The target was a reverse transcriptase zinc-binding domain-containing protein from the slug Arion vulgaris.

Its sequence, possibly a single domain of that protein, was: MGLRDSAACTCGAPKQSPEHILQDCPSLSSERLEIWPTETTLQDKLWGTGEDLKRTALFMSQNGVVT

The starting design was a 94-residue minibinder: NNHHLSKKEKKEIKKLAKKVIKRIKRYLKLFRKKLRRYKKSGKASALKIAELEAVIMMHEVQLKALEAGAPPSLELLYAIMEVHLIFYFMFFGN

The site on the target was largely helical, with a hydrophobic middle that included Pro18, Ile21, Leu46, Leu53, Ala57 and Met60. Loops supplied Gln16 and Trp47, and Lys54 added a positive charge. The binder met this surface with its second and third helices.

Each candidate was made from the best design so far, which we'll call the baseline. All structures and binding effects were computed, and confirming them would take experiments.

## Candidate 1

We begin with A46S and A65Y. Binder Ala46 had touched target Ala7 and Gln16, while binder Ala65 lay against target Trp47.

The pair ranked better and became the baseline. The serine kept only the Gln16 contact, and the tyrosine stayed on Trp47. An aromatic ring may have covered the tryptophan more fully, or serine may have suited the polar loop.

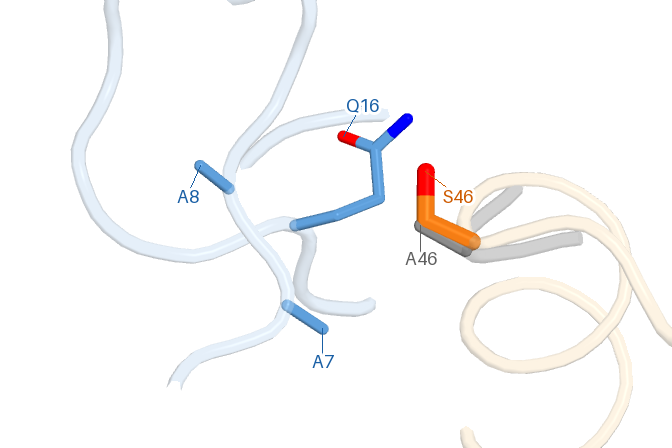
A46S beside target Ala7 and Gln16, with the old side chain gray, the new one orange and target residues blue. Each close-up shows one of several predicted models, with close polar atoms joined by dashes; only those that persist from model to model count as bonds in the text.

## Candidate 2

Next came A50T, A54I, Y65K and L76K. Binder Ala50 had touched target Gln16, Ser17 and Ile21, and binder Ala54 had met target Pro18 and Met60. The old tyrosine and leucine both rested on target Trp47.

This set scored above the baseline and was carried forward. The threonine hydrogen-bonded to the backbone and side chain of target Gln16, and the isoleucine added target Ile21 and Leu22. Both lysines stayed on Trp47, and binder Lys76 also hydrogen-bonded to the backbone of target Gly48. Fuller packing and new polar contacts probably helped, though no edit was tested alone.

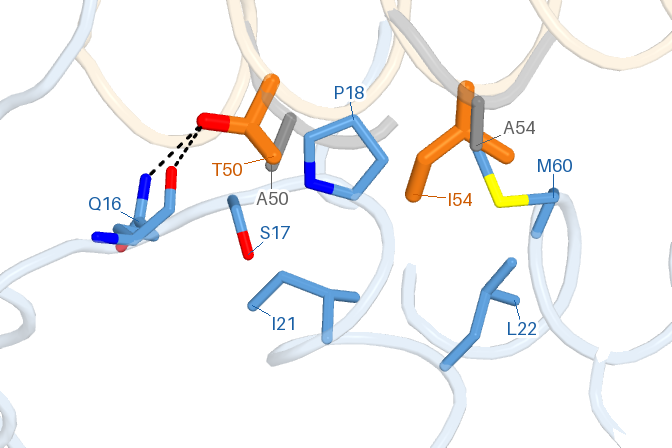
A50T and A54I among target Gln16, Pro18, Ile21, Leu22 and Met60.

## Candidate 3

Now consider M58E, K76N, I86Y and F87Y. On the target, the methionine had touched Leu46 and Thr56, the lysine Trp47 and Gly48, the isoleucine Ala57, and the phenylalanine Ala57 and Met60.

The candidate ranked far worse. It could not be placed reliably on the target, so its contacts were unknown. Burying a charged glutamate in the hydrophobic middle was one plausible cause.

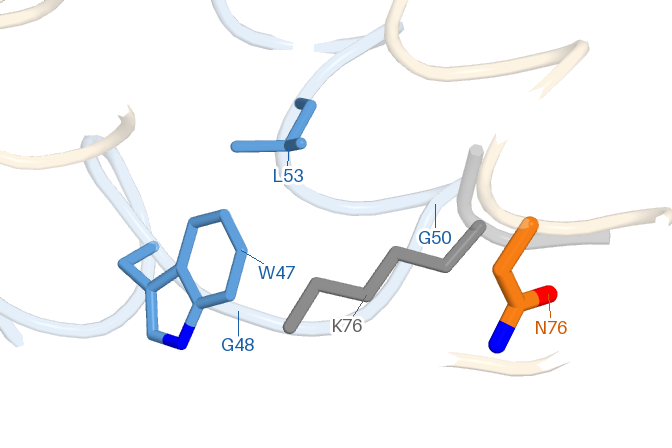
K76N laid onto the baseline's pose, near target Trp47 and Gly48.

## Candidate 4

K39R, K48R and K65M each replaced a lysine. Of these, only binder Lys65 had a steady partner, target Trp47.

Predicted binding was essentially unchanged, and the baseline stayed. Neither arginine found a lasting contact, while methionine lay on Trp47, probably doing the same job as lysine's hydrocarbon stem.

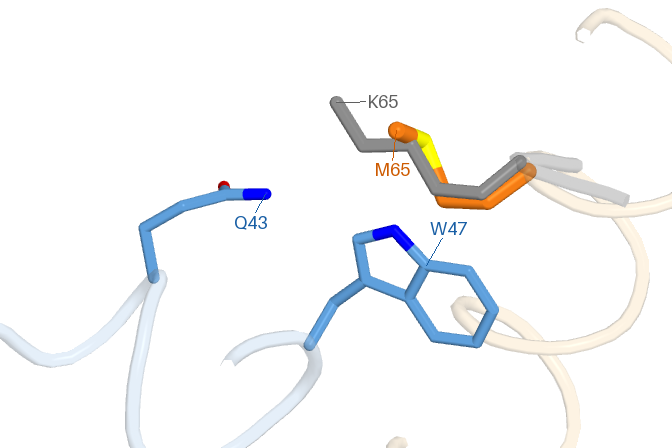
K65M beside target Gln43 and Trp47.

## Candidate 5

What about I54L and V83W? Binder Ile54 had sat among target Pro18, Ile21, Leu22 and Met60, and binder Val83 against target Leu53, Lys54 and Ala57.

Together they were predicted to weaken binding sharply. The leucine lost Ile21, the tryptophan kept only Leu53, and binder Glu82 lost its salt bridge to target Lys54. Both replacements were hydrophobic, so shape was the likely problem: tryptophan is much bulkier than valine, and leucine branches differently from isoleucine.

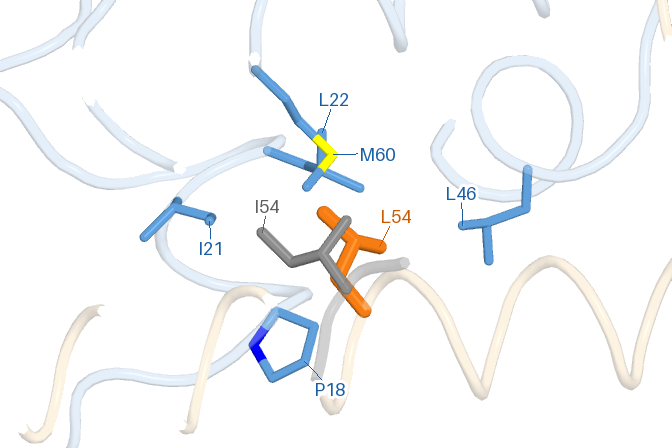
I54L among target Pro18, Ile21, Leu22 and Met60.

## Candidate 6

Here the edits were K48G and E53F. Binder Lys48 had no regular partner, and binder Glu53 only grazed target Pro18.

The result scored below the baseline. Phenylalanine reached target Leu3 and binder Leu47 met target Gln16, but binder Thr50 lost its hydrogen bond to the Gln16 side chain. The ring may have shifted this region, or glycine may have loosened the helix.

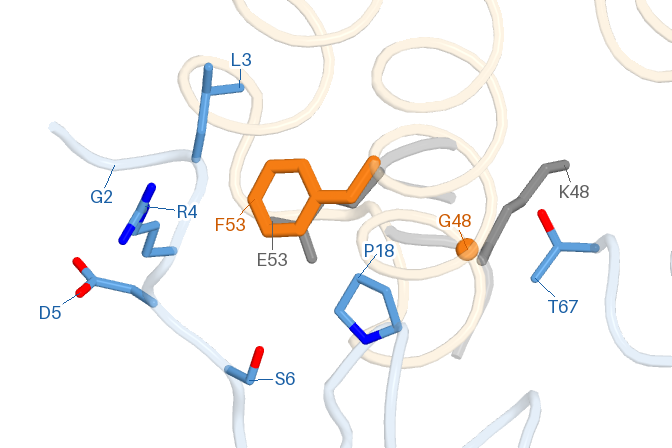
E53F and K48G, with target Leu3, Pro18 and Thr67.

## Candidate 7

This candidate combined E51M, P72V and I80M. Binder Glu51 had touched target Met60, binder Ile80 had touched target Trp47, and Pro72, in a binder loop, had no lasting contact.

It was expected to be a stronger binder and became the baseline. Binder Met51 spanned target Met60, Asn63 and Gly64, the valine reached Trp47, and binder Met80 bridged Trp47 and target Leu53. Binder Met58 also reached Leu53, while binder Gln62 and Lys76 gained hydrogen bonds to the target backbone at Leu46 and Trp47, respectively. Together, the edits probably gave more continuous nonpolar packing.

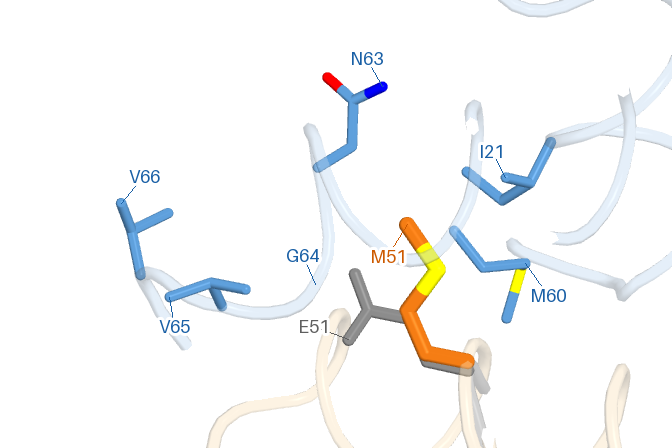
E51M near target Met60, Asn63 and Gly64.

## Candidate 8

Then came K8A, K10R, V55A and L85N. Binder Val55 had brushed target Met60, and the others had no steady contact.

The candidate ranked about level and was not adopted. Alanine still brushed Met60, and the other edited positions stayed out of contact. Elsewhere, some packing was gained while the newly formed hydrogen bonds of binder Gln62 and Lys76 disappeared, suggesting that those bonds were not essential.

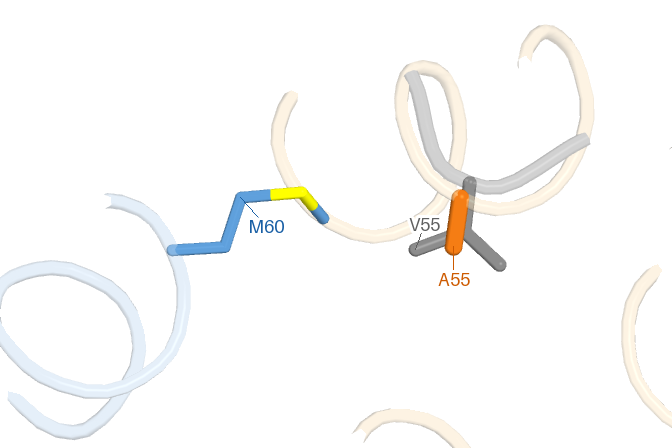
V55A beside target Met60.

## Candidate 9

Take K48T, V72Y and E82Y. The lysine had grazed target Thr67, the valine had rested on target Trp47, and the glutamate had formed the salt bridge with target Lys54.

This scored about the same, leaving the baseline in place. Threonine touched target Val66, binder Tyr72 had no steady partner, and binder Tyr82 lay against Lys54. New packing may have made up for the lost contacts, including the salt bridge.

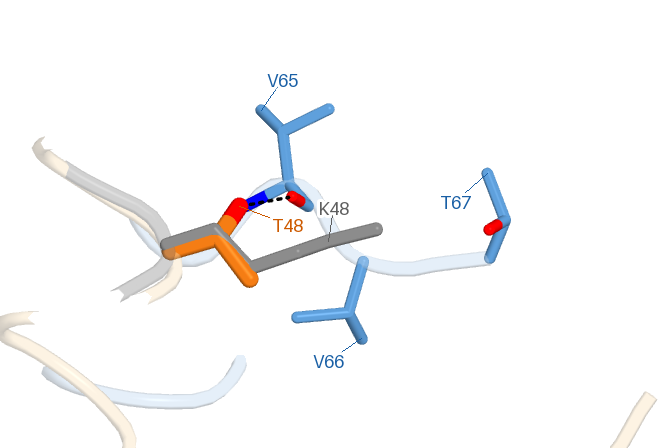
K48T near target Val65, Val66 and Thr67.

## Candidate 10

The next set was L47F, I54A, L66A and E82P. Binder Leu47 had skimmed target Gln16, Ile21 and Asn63, and binder Ile54 had filled the patch around target Ile21. Binder Leu66 and Glu82 had met target Trp47 and Lys54, respectively.

These edits were predicted to weaken binding. Phenylalanine found target Leu28 and Asn63, but binder Ala54 lost target Ile21 and Leu22, and binder Ala66 and Pro82 had no steady partners. Lost packing was a likely cost, as was proline within a helix.

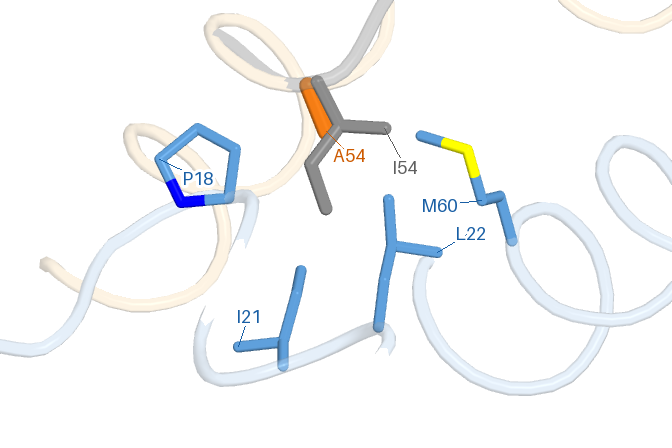
I54A among target Pro18, Ile21, Leu22 and Met60.

## Candidate 11

K48H, T50S, Q62G and K65V came together. Binder Lys48 had grazed target Thr67, and binder Thr50 had hydrogen-bonded to target Gln16 while packing around it. Binder Gln62 and Lys65 had flanked target Trp47, with the glutamine also bonding to the target backbone.

The candidate ranked worse. Histidine gained a hydrogen bond to the backbone of target Gly64, and valine kept Trp47, but glycine hardly reached it. Serine retained only the bond to the Gln16 backbone. Losing threonine's methyl group and putting glycine in a helix could both have hurt.

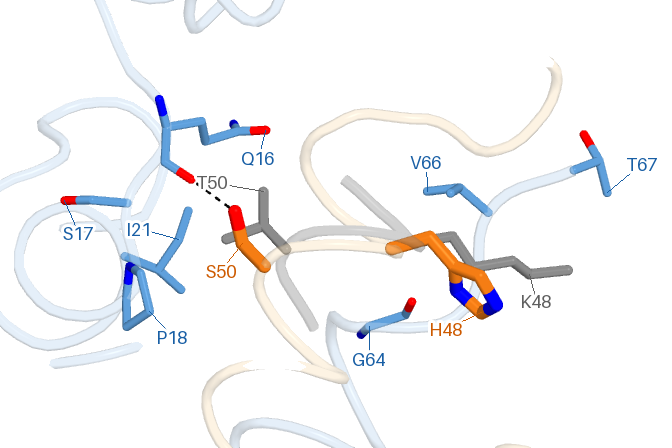
T50S and K48H, with target Gln16, Ile21, Gly64 and Val66.

## Candidate 12

Now take T50Y, E53Q, V55M and E75F. The threonine had engaged target Gln16 through Pro18, plus Ile21. Binder Glu53 and Val55 had skimmed target Pro18 and Met60, respectively, and binder Glu75 had no regular partner.

This combination scored far below the baseline, with no dependable binding arrangement to inspect. Tyrosine may simply have been too large for the threonine's place.

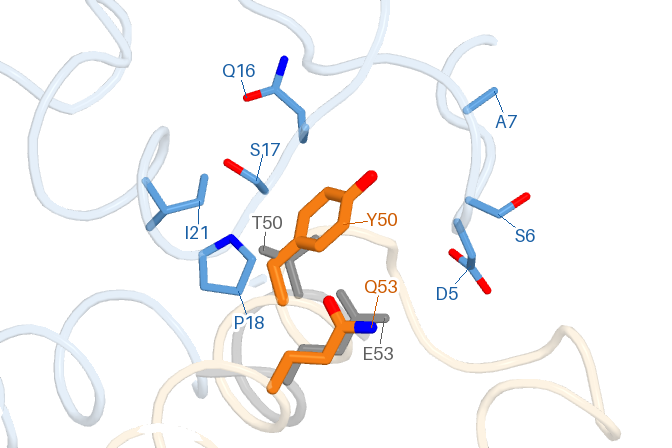
T50Y and E53Q near target Gln16, Ser17, Pro18 and Ile21.

## Candidate 13

The edits were S46Y, T50S, K65I and L66M. Binder Ser46 and Thr50 had hydrogen-bonded to target Gln16, while binder Lys65 and Leu66 lay on target Trp47.

The result was expected to be a weaker binder. Isoleucine and methionine kept Trp47, but tyrosine lost the bonds to Gln16. Binder Ser50 kept its hydrogen bonds yet lost target Ser17, Pro18 and Ile21. A poorer fit around this loop was the likely explanation.

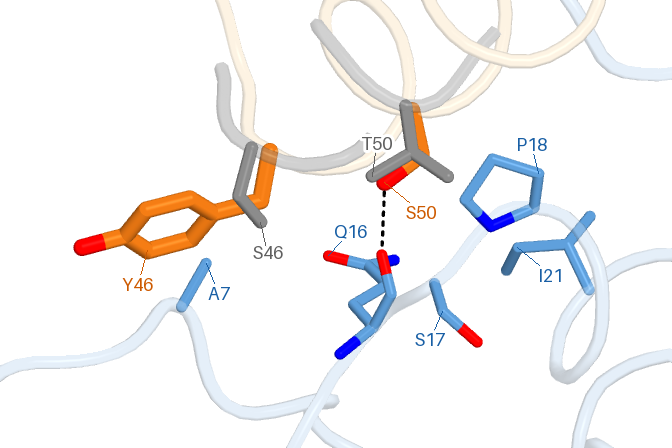
T50S and S46Y beside target Ala7, Gln16, Pro18 and Ile21.

## Candidate 14

How about L47A and V61I? The leucine had lightly touched target Gln16, Ile21 and Asn63, and the valine had rested on target Leu46.

The pair ranked worse. Alanine only grazed Gln16, and isoleucine added target Trp47. Meanwhile binder Thr50 lost target Ile21, binder Met58 lost target Leu53, and binder Gln62 lost its hydrogen bond. The changed bulk may have nudged the helix out of its seat.

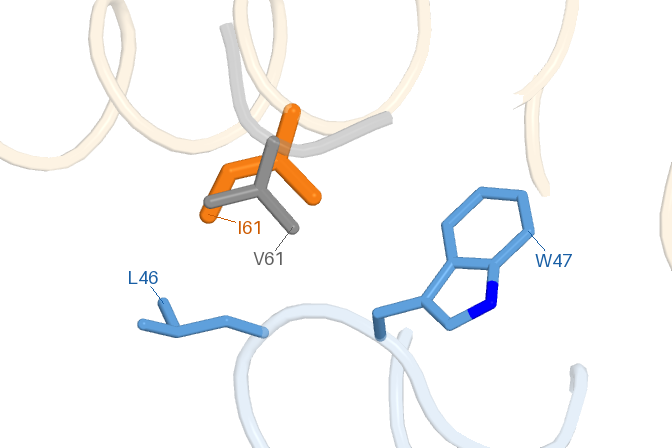
V61I beside target Leu46 and Trp47.

## Candidate 15

T50L, K65M and E82D altered the residues that had hydrogen-bonded to target Gln16, rested on target Trp47 and paired with target Lys54, respectively.

This set was predicted to weaken binding. Leucine preserved threonine's packing but lacked its hydroxyl, and both it and binder Ser46 went without hydrogen bonds to Gln16. Methionine kept Trp47, while the shorter aspartate scarcely reached Lys54. Since K65M and loss of the salt bridge had been tolerated before, T50L was the leading suspect.

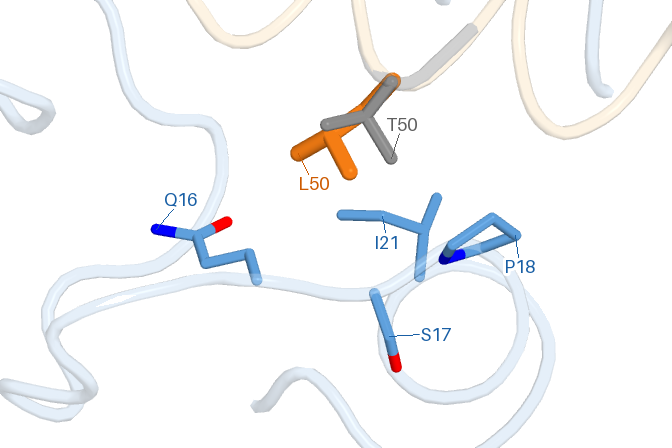
T50L among target Gln16, Ser17, Pro18 and Ile21.

## Candidate 16

Next were K48R, K65M, A79V and I86T. In that order, the old residues had grazed target Thr67 and touched target Trp47, Gly50 and Ala57.

The ranking hardly moved, so the baseline stayed. Arginine hydrogen-bonded to the backbone of target Gly64, methionine kept Trp47, and valine added target Lys54. However, threonine lost Ala57, and binder Glu82 lost its salt bridge. Gains and losses plausibly cancelled.

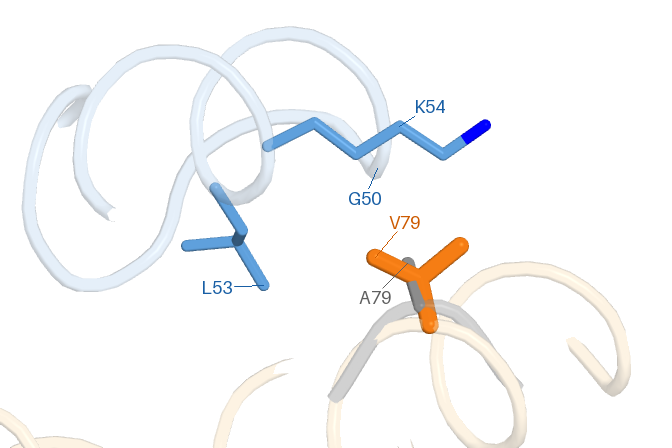
A79V near target Gly50, Leu53 and Lys54.

## Candidate 17

Consider L47F, I54K and M58Q. On the target, the leucine had skimmed Gln16, Ile21 and Asn63, the isoleucine had filled the patch around Ile21, and the methionine had touched Leu46, Leu53 and Thr56.

The candidate ranked far worse, and its placement was too uncertain to read contacts from. Lysine and glutamine probably suited the hydrophobic middle poorly, since burial would strip their polar groups of water.

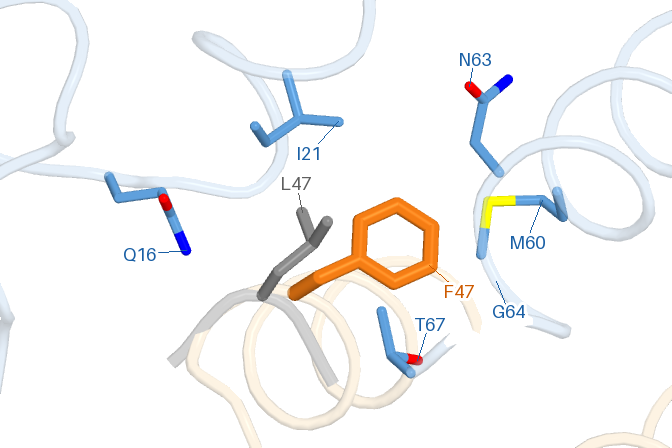
L47F laid onto the baseline's pose, near target Gln16, Ile21 and Asn63.

## What the predictions favored

The best design overall was candidate 7: NNHHLSKKEKKEIKKLAKKVIKRIKRYLKLFRKKLRRYKKSGKASSLKITMLEIVIMMHEVQLKKLEAGAPVSLEKLYAMMEVHLIFYFMFFGN

It carried A46S, A50T, E51M, A54I, A65K, P72V, L76K and I80M, ranked far better than the start, and had a confidently predicted interface.

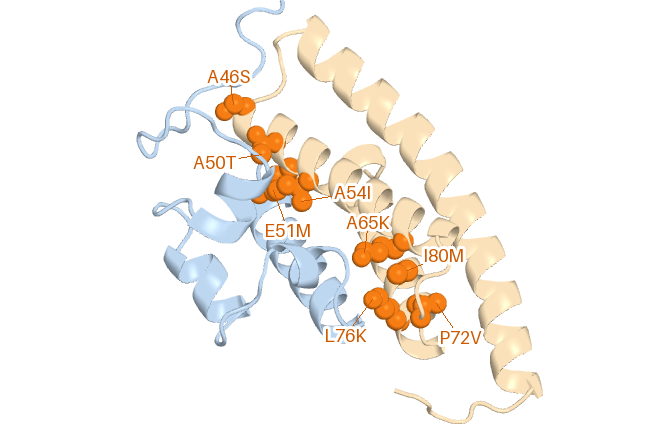
The final complex, with the target pale blue, the binder pale orange and side chains that differ from the start as orange spheres.

Because edits always came in groups, the preferences of individual positions remained inferences. At target Gln16, the predictions favored small hydroxyl-bearing residues: binder Ser46 and especially Thr50, which combined hydrogen bonding with packing. Across the middle, they favored well-fitted hydrophobic side chains, namely binder Met51, Ile54, Met58, Met80, Val83 and Phe87. Around target Trp47, they favored nonpolar cover from binder Leu66, Val72 and Met80 and the stems of binder Lys65 and Lys76.

There was more freedom at binder positions 48, 65 and 82, which tolerated arginine, methionine and tyrosine, respectively. The changes to avoid, by these predictions, were charged or polar residues at binder positions 54 and 58, large rings at 46, 50 and 83, a smaller or reshaped side chain at 54, and glycine or proline within the contacting helices.